# Side-chain chemistry at a nanobody interface with a putative pterin-4-alpha-carbinolamine dehydratase

A binder that covers a mixed surface must bury its nonpolar side chains while compensating the polar groups it strips of water. This site on a putative pterin-4-alpha-carbinolamine dehydratase poses that problem: leucine, valine and isoleucine lie among acids, amides and hydroxyls, mostly on helices near the two ends of the chain.

Target sequence: MKDNQLVHLQQGNCKPCEGGVAPLKRNEFQPYLDAISGWNAVDEKKIEKDFKFKNFKEALAFVDKVGEIAEKEGHHPDMYLHGWNKVKLTLSTHAIGGLSINDFILAAKVDQQSTITTLT

Starting nanobody: EVQLVESGGGLVQPGGSLTLSCAASGFDFGGYVMAWYRQAPGKKRELVAGINSDGTTKYMDSVKGRFTISRDNAKNSVYLQMNSLRAEDTAVYYCAAIYSGNEELQYWGQGTLVTVSS

Computed backbone of the complex, before any changes:
């Protein structure tokens, strides 16, 4: 059962990355990537995921909710609402030029939001 | 062992109220979206309401304003307050836990019957 790693990310809090902290290497972030759903690493420096919704209203509501999460955590994705019902999210930690645990904490919180948004 | 145990169902007159409860055990409650579903005779099971661990909710249109979902993460419990009940709310109500990670994991209770009748 993999819910303990996911729960640890969901219960985490994003913290500023300062003082020259090195980005996570593939072997360090892979366990986090494995716990979350449908995210892909790009150039080992960012993660991204594509979301599809029933309509534009649902996609826009999702973007608004992700924005609320991002403001609370102080860690912000790039958000690309396109094709009227699609959203691409991209996460990275600019201060360190790569991936930190913050990217995965936020991804896990976004995934729970996506789950409730699409419940049927 | 995972368990979801519903209680609070019964017979009620139209316009009445009931509170359903669901006690969860055997899993890390915080990692799951909790939901109430219902199934009336001869109908498909349908979502009634859902709730994230942070309290964000979703409702089917026909119950908005009448039903309220809530959860108590410290007690591993989820609730459905049903007000202004109607005959069409008659159904077996199921508690469900839906994992939000990379696996298709769902747990279901045995259900509790709600009958709305004069």

All structures and outcomes here are predictions from a structural model, plausible but unverified by measurement. Residues are numbered sequentially along each chain, without an antibody numbering scheme. Every mutation is in the nanobody, whose binding loops are CDR1, CDR2 and CDR3. Each mutant is built on and compared with the working design, the best so far, and its mutations are carried forward only where stated.

1. The first mutant has glutamate in place of Gly101, a CDR3 residue that grazes target Leu6, Ala35 and Ser37. With the starting design as the baseline, predicted affinity stays about the same. The glutamate hydrogen-bonds to target Ser114, a gain perhaps offset by the cost of desolvating its charge. Glycine stays.

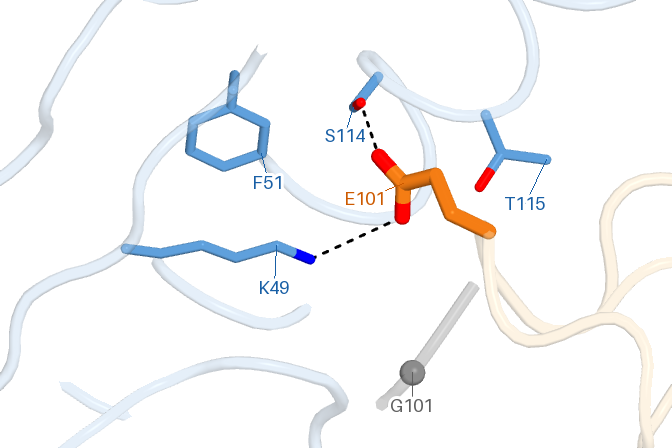
Glutamate (orange) in place of Gly101 (gray) near target Lys49, Ser114 and Thr115 (blue), with the old binder laid onto the new pose. The close-ups each come from a single predicted structure, whose polar contacts are dashed; the text counts only contacts that most of the models share.

2. In CDR1, arginine goes in place of Tyr32, which has only marginal contact with target Asp3 and Gln112. Predicted binding strength is far lower than for the working design, and no reliable pose emerges. So little contact cannot explain the loss; the ring may instead support the loop's shape.

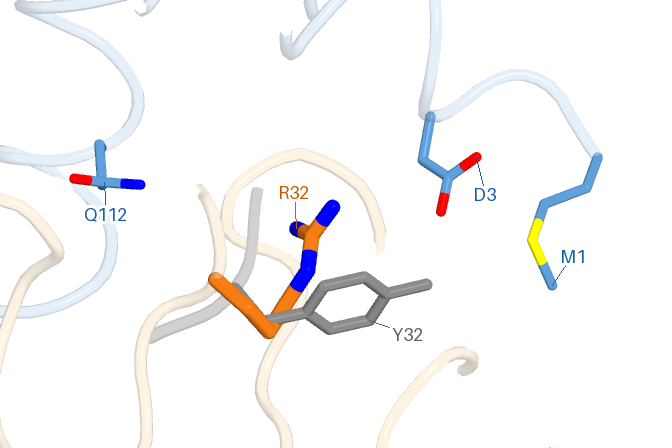
Arginine in place of Tyr32, overlaid on the earlier pose near target Asp3 and Gln112.

3. Next comes arginine in place of Tyr99, a CDR3 residue resting against target Leu6. Grafting it onto the working design greatly improves the modelled grip. Arg99 forms a salt bridge with target Asp3, while a backbone-mediated hydrogen bond to target Gln112 is lost at binder Ser53 and another appears at Asn52. Charge pairing probably suits this spot better than aromatic packing. Arg99 is carried forward.

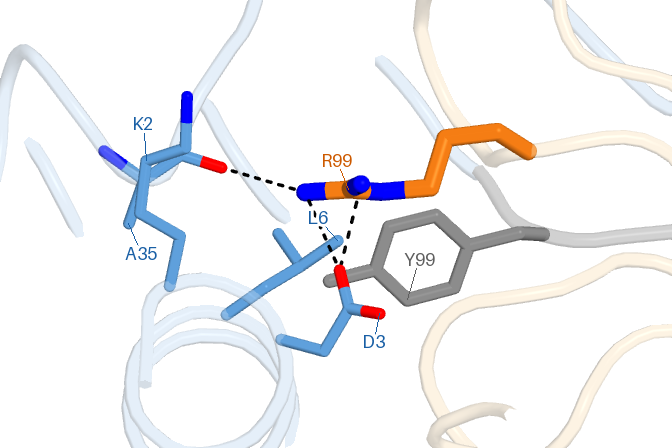
Arginine in place of Tyr99, with target Asp3, Leu6 and Ala35.

4. This CDR2 mutant has glutamine in place of Asn52 and arginine in place of Lys58. Asn52 lies against target Gln112 and Ile116, bonding to the Gln112 backbone; Lys58 touches Ile116 and bonds to the target backbone at Thr117 and Leu119. Binding drops, according to the model. Arginine adds a bond to the Ile116 backbone, but glutamine loses the one to Gln112. Either longer side chain may fit less well.

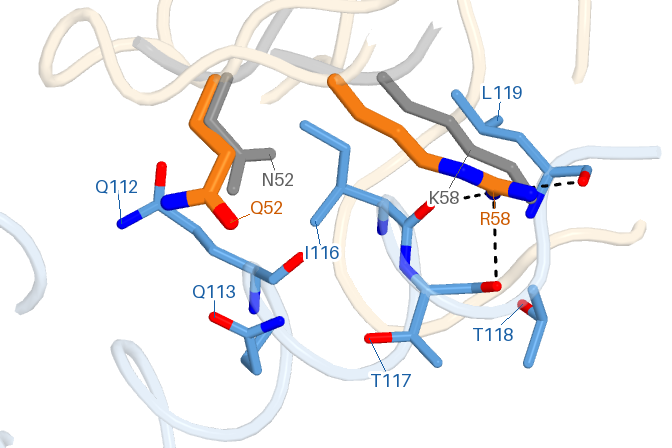
Glutamine in place of Asn52 and arginine in place of Lys58, with target Gln112, Ile116, Thr117 and Leu119.

5. Also in CDR2, asparagine goes in place of Gly50 and proline in place of Ile51. Both originals skim target Ile116, and Gly50 also Leu119. Predicted affinity falls far below baseline, with no dependable pose. Proline removes a backbone hydrogen-bond donor and asparagine adds bulk, so either could distort the local fold.

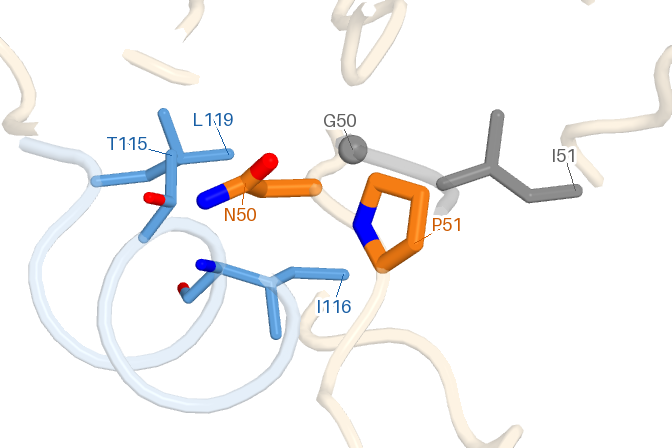
Asparagine in place of Gly50 and proline in place of Ile51, overlaid on the earlier pose near target Ile116 and Leu119.

6. Serine goes in place of Gly101, whose backbone now hydrogen-bonds to target Lys49 and Thr115. Computed binding strength is lower than for the working design. Serine meets target Leu6, Ile36 and Asp111 and bonds to Ser37 and Asp111, but glycine's bonds disappear. With Arg99 present, a side chain here seems to push the loop into a poorer arrangement.

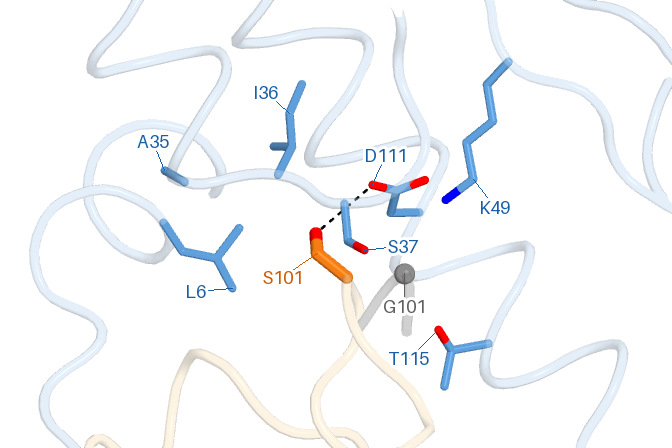
Serine in place of Gly101, with target Ser37, Lys49, Asp111 and Thr115.

7. Consider glutamine in place of Val33 with valine in place of Lys58. Val33, in CDR1, sits against target Thr115 and Ile116, while Lys58 bonds to the backbone of the target's C-terminal tail. The pair greatly loosens the predicted grip and leaves the pose uncertain. Valine cannot supply lysine's bonds, and glutamine makes a nonpolar contact polar; either may be responsible.

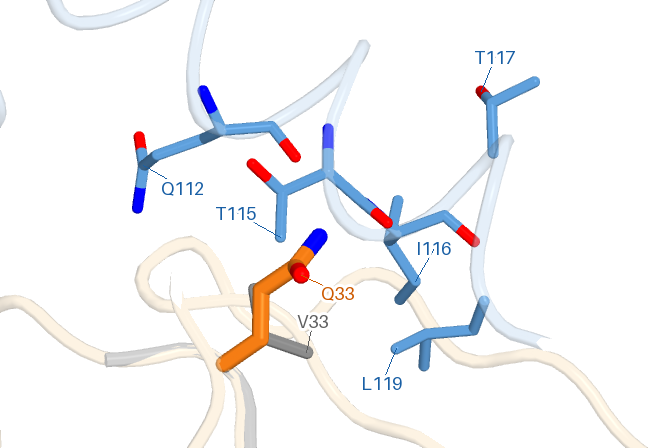
Glutamine in place of Val33, overlaid on the earlier pose near target Thr115 and Ile116.

8. Lysine goes in place of both Asp54, a CDR2 residue brushing target Gln112, and Gly101, which bonds to target Lys49 and Thr115. Modelled binding drops sharply, and the nanobody cannot be placed reliably. Crowding at position 101 or repulsion from target Lys49 is plausible, though neither mutation is tested alone.

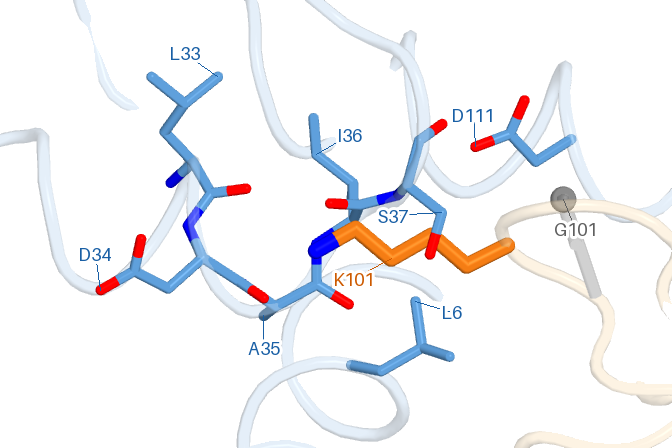
Lysine in place of Gly101, overlaid on the earlier pose near target Leu6, Ile36 and Asp111.

9. Here valine is in place of Gly31 and isoleucine in place of Asn52. Gly31, in CDR1, grazes target Leu6, Val7 and Gln10; Asn52 contacts target Gln112 and Ile116. Predicted affinity stays near baseline. Valine settles against glycine's neighbours and target Asp3, while isoleucine keeps asparagine's packing without its hydrogen bond. Binder Gly101 loses its bond to target Lys49, so gains and losses may cancel.

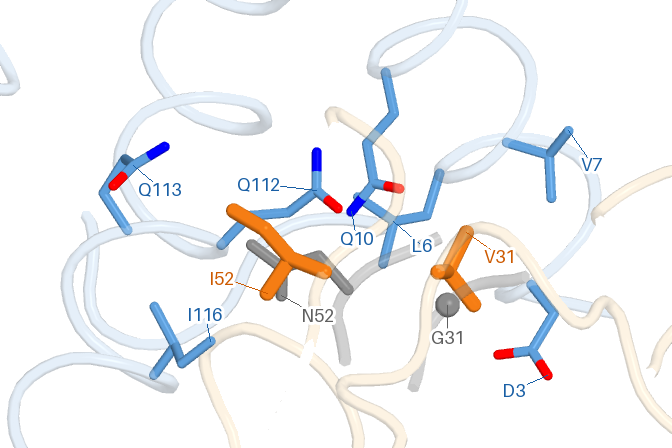
Valine in place of Gly31 and isoleucine in place of Asn52, with target Asp3, Val7, Gln112 and Ile116.

10. This mutant has phenylalanine in place of Tyr32, now without lasting target contact, and glycine in place of Ser100, which leans on target Gln112 from CDR3. Expected binding strength is far lower than for the working design. Phenylalanine only brushes target Gln112, and glycine target Thr115. Binder Ile98 and Gly101 also lose contacts, suggesting that one or both mutations unsettle CDR3.

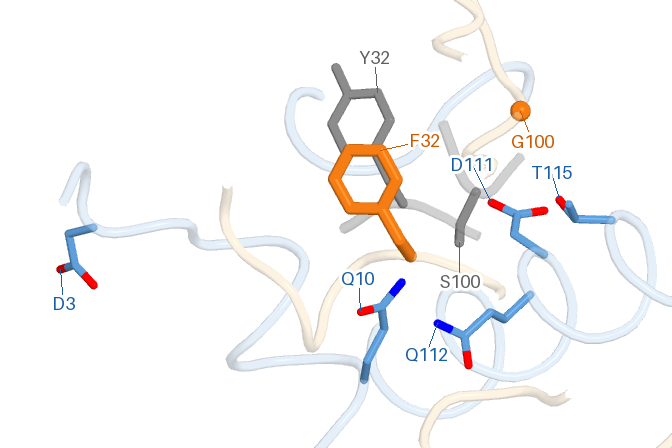
Phenylalanine in place of Tyr32 and glycine in place of Ser100, with target Gln112 and Thr115.

11. In CDR1, threonine goes in place of Gly30 and leucine in place of Gly31. Both glycines lightly touch target Val7 and Gln10, and Gly31 also Leu6. Grafting them in loosens the modelled grip. Leucine lies against target Asp3, Leu6 and Val7, threonine finds no steady partner, and binder Asp28 leaves Asp3. The added bulk may strain the loop.

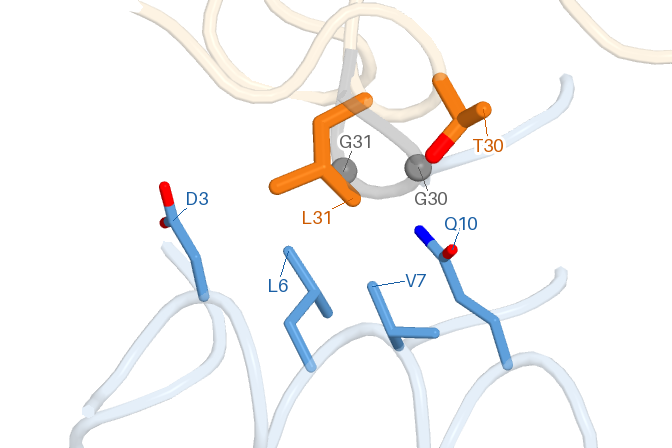
Threonine in place of Gly30 and leucine in place of Gly31, with target Asp3, Leu6, Val7 and Gln10.

12. Histidine goes in place of both Asn52, bonded to target Gln112, and Gly101, bonded to target Lys49 and Thr115. Binding falls steeply in the model, which settles on no clear pose. A rigid ring may be hard to accommodate at either position.

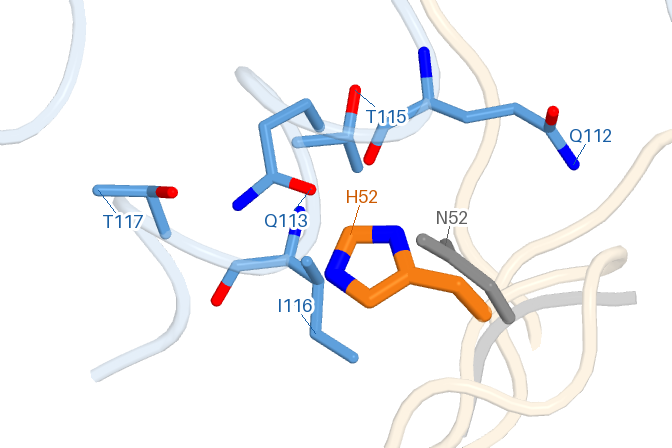
Histidine in place of Asn52, overlaid on the earlier pose near target Gln112 and Ile116.

13. Serine in place of Asn52 and arginine in place of Ser100 change two neighbours of target Gln112. Against the working design, they lower predicted affinity. Arginine reaches target Thr115 and bonds to Thr118, while serine still touches Gln112 but loses the backbone bond and the contact with Ile116. Serine may be too short, although arginine could also disturb CDR3.

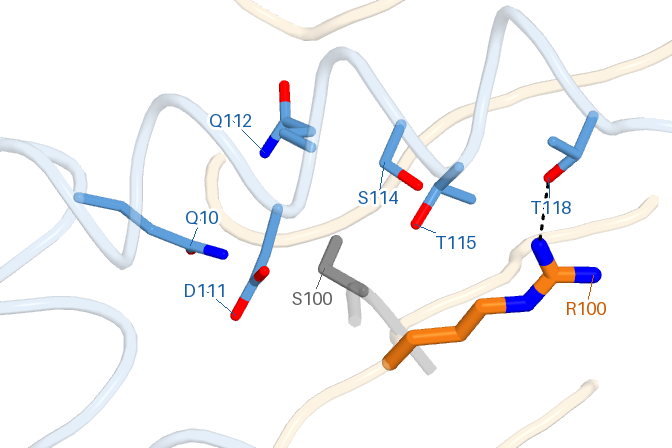
Arginine in place of Ser100, with target Gln112, Thr115 and Thr118.

14. Now arginine is in place of Asp54, at the fringe of target Gln112, and glutamate in place of Gly101, the partner of target Lys49 and Thr115. Computed binding strength is far lower, with no trustworthy pose. This glutamate is tolerated in the first mutant, so the cause may be Arg54, the altered loop contacts that accompany Arg99, or both.

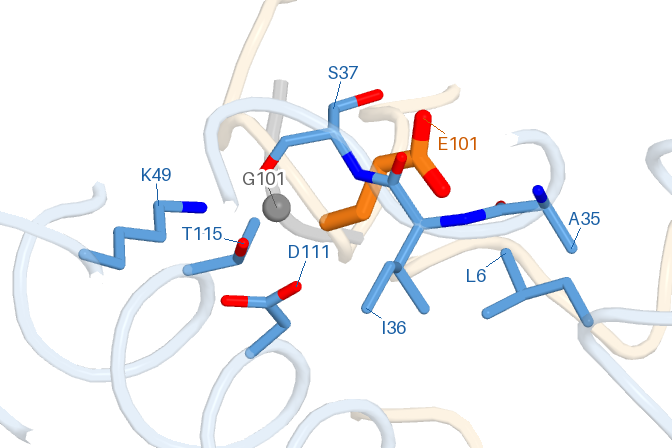
Glutamate in place of Gly101, overlaid on the earlier pose near target Lys49, Asp111 and Thr115.

15. Asparagine goes in place of Lys58, which bonds to the target's tail backbone, and leucine in place of Glu103, a CDR3 residue bonded to target Thr118. Together they greatly loosen the predicted grip, and the pose is unresolved. Asparagine probably lacks lysine's reach, and leucine's side chain cannot hydrogen-bond.

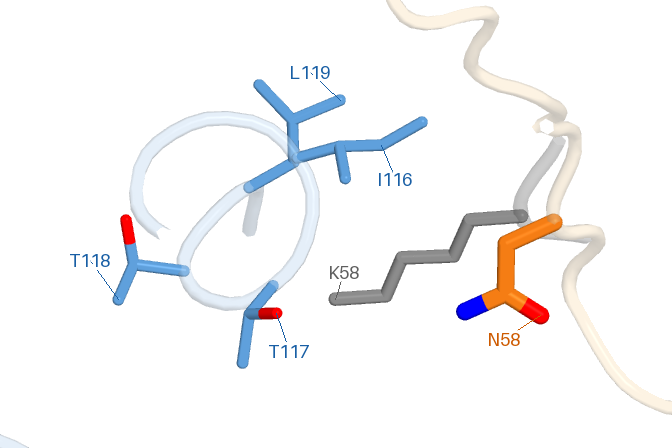
Asparagine in place of Lys58, overlaid on the earlier pose near target Ile116 to Leu119.

16. Asparagine in place of Lys58, the tail contact, is now paired with serine in place of Gly31, which skims the target's N-terminal helix. Modelled binding plunges, again without a reliable pose. The shared mutation casts suspicion on the loss of lysine, without clearing serine.

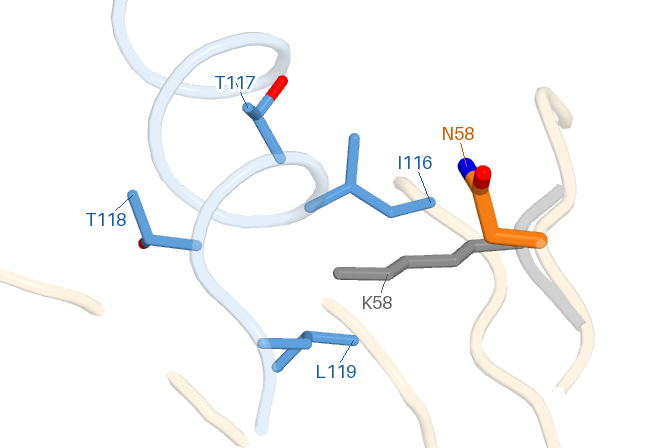
Asparagine in place of Lys58 in this mutant, overlaid on the earlier pose beside target Ile116, Thr117 and Leu119.

17. Alanine goes in place of both Gly31, lightly touching target Leu6, Val7 and Gln10, and Thr57, a CDR2 residue grazing target Ile116. Predicted affinity rises above baseline. Ala31 rests against target Asp3, while Ala57 remains peripheral. Binder Lys58 gains a bond to the target Ile116 backbone, and binder Arg99 and Asn102 bond to target Ser37, though the bond to Thr118 is lost. Either alanine may help the loops seat, and both are carried forward.

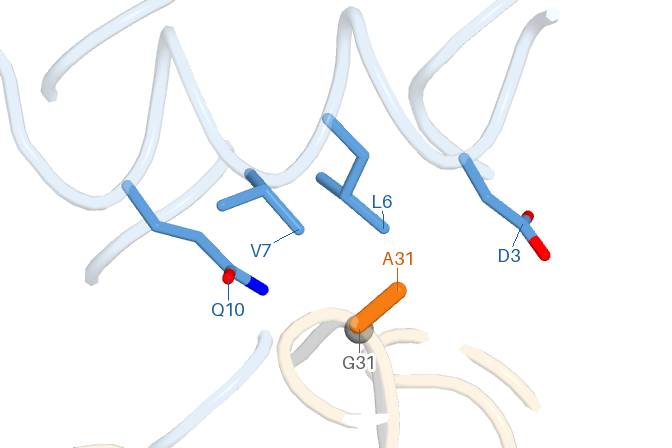
Alanine in place of Gly31, with target Asp3, Leu6, Val7 and Gln10.

18. This mutant has threonine in place of Asp28, a CDR1 residue against target Asp3, and isoleucine in place of Asn52, which now touches target Gln112 and Ile116 without a hydrogen bond. Expected binding strength is higher than for the working design. Both positions keep their partners, and binder Val33 and Ile98 gain packing with target Ile116 and Leu119, respectively. Threonine may relieve repulsion between acids, and isoleucine may suit a position with no bond left to lose. Both are carried forward.

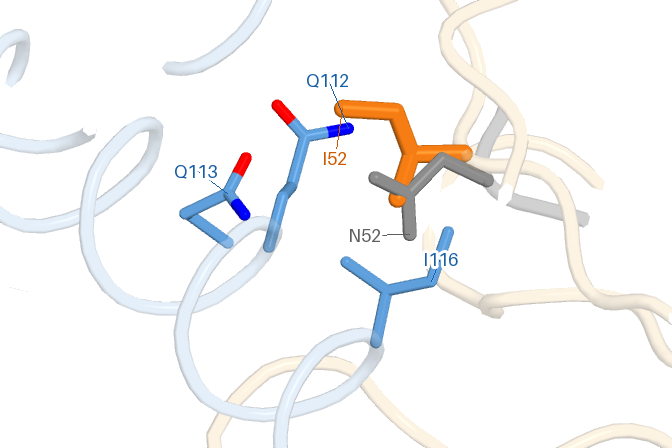
Isoleucine in place of Asn52, with target Gln112, Gln113 and Ile116.

19. Asparagine goes in place of Ile52, which lies against target Gln112 and Ile116, and threonine in place of Arg99, which pairs with target Asp3 and bonds to the Ala35 backbone. Binding drops sharply in the model, and the pose shifts. Asparagine only grazes Ile116, and threonine has no stable contact. Given the third mutant, the lost salt bridge probably contributes.

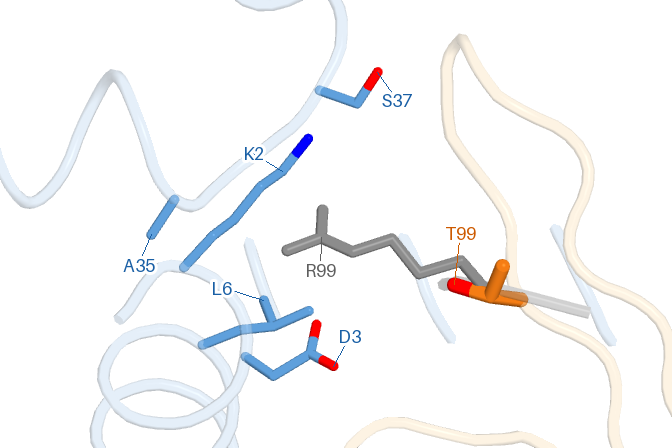
Threonine in place of Arg99, with target Asp3, Leu6 and Ala35.

The best design overall is mutant 18, predicted to bind far better than the start, with a confidently modelled interface. It carries Thr28, Ala31, Ile52, Ala57 and Arg99.

Final sequence: EVQLVESGGGLVQPGGSLTLSCAASGFTFGAYVMAWYRQAPGKKRELVAGIISDGTAKYMDSVKGRFTISRDNAKNSVYLQMNSLRAEDTAVYYCAAIRSGNEELQYWGQGTLVTVSS

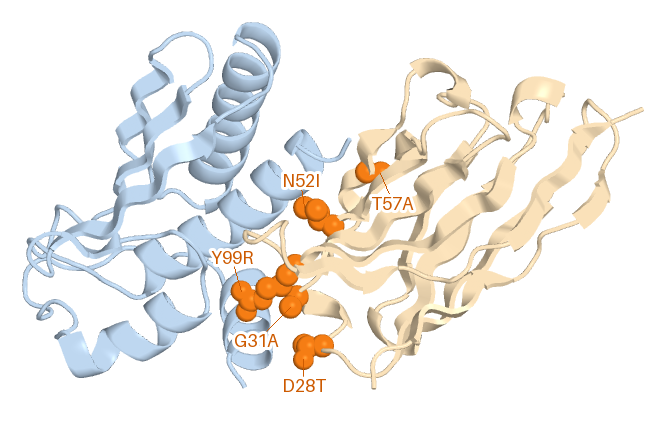
The final complex, with the target pale blue, the nanobody pale orange and side chains that differ from the start as orange spheres.

The predictions most clearly favor a long, positive side chain at binder position 99, facing target Asp3. Beside the same acid they favor the small, neutral Thr28 and Ala31, although each arrives with a second mutation and cannot take sole credit. Along the target's C-terminal helix and tail, they favor nonpolar packing: binder Val33, Ile52 and Ile98, with framework Tyr37 and Leu47, cover target Gln112, Thr115, Ile116, Leu119 and Thr120. Binder Lys58 supplies a long hydrogen-bond donor to the tail backbone, while the small Ser53 and Ser100 meet target Gln112.

Once Arg99 is present, the predictions favor glycine at binder position 101. They argue against replacing Tyr32 and, on the evidence of paired mutations, against shortening Lys58, crowding positions 30 and 31, or disturbing Gly50 and Ile51. Across this site they favor matched charge and compact packing over extra contacts that come at the expense of existing ones.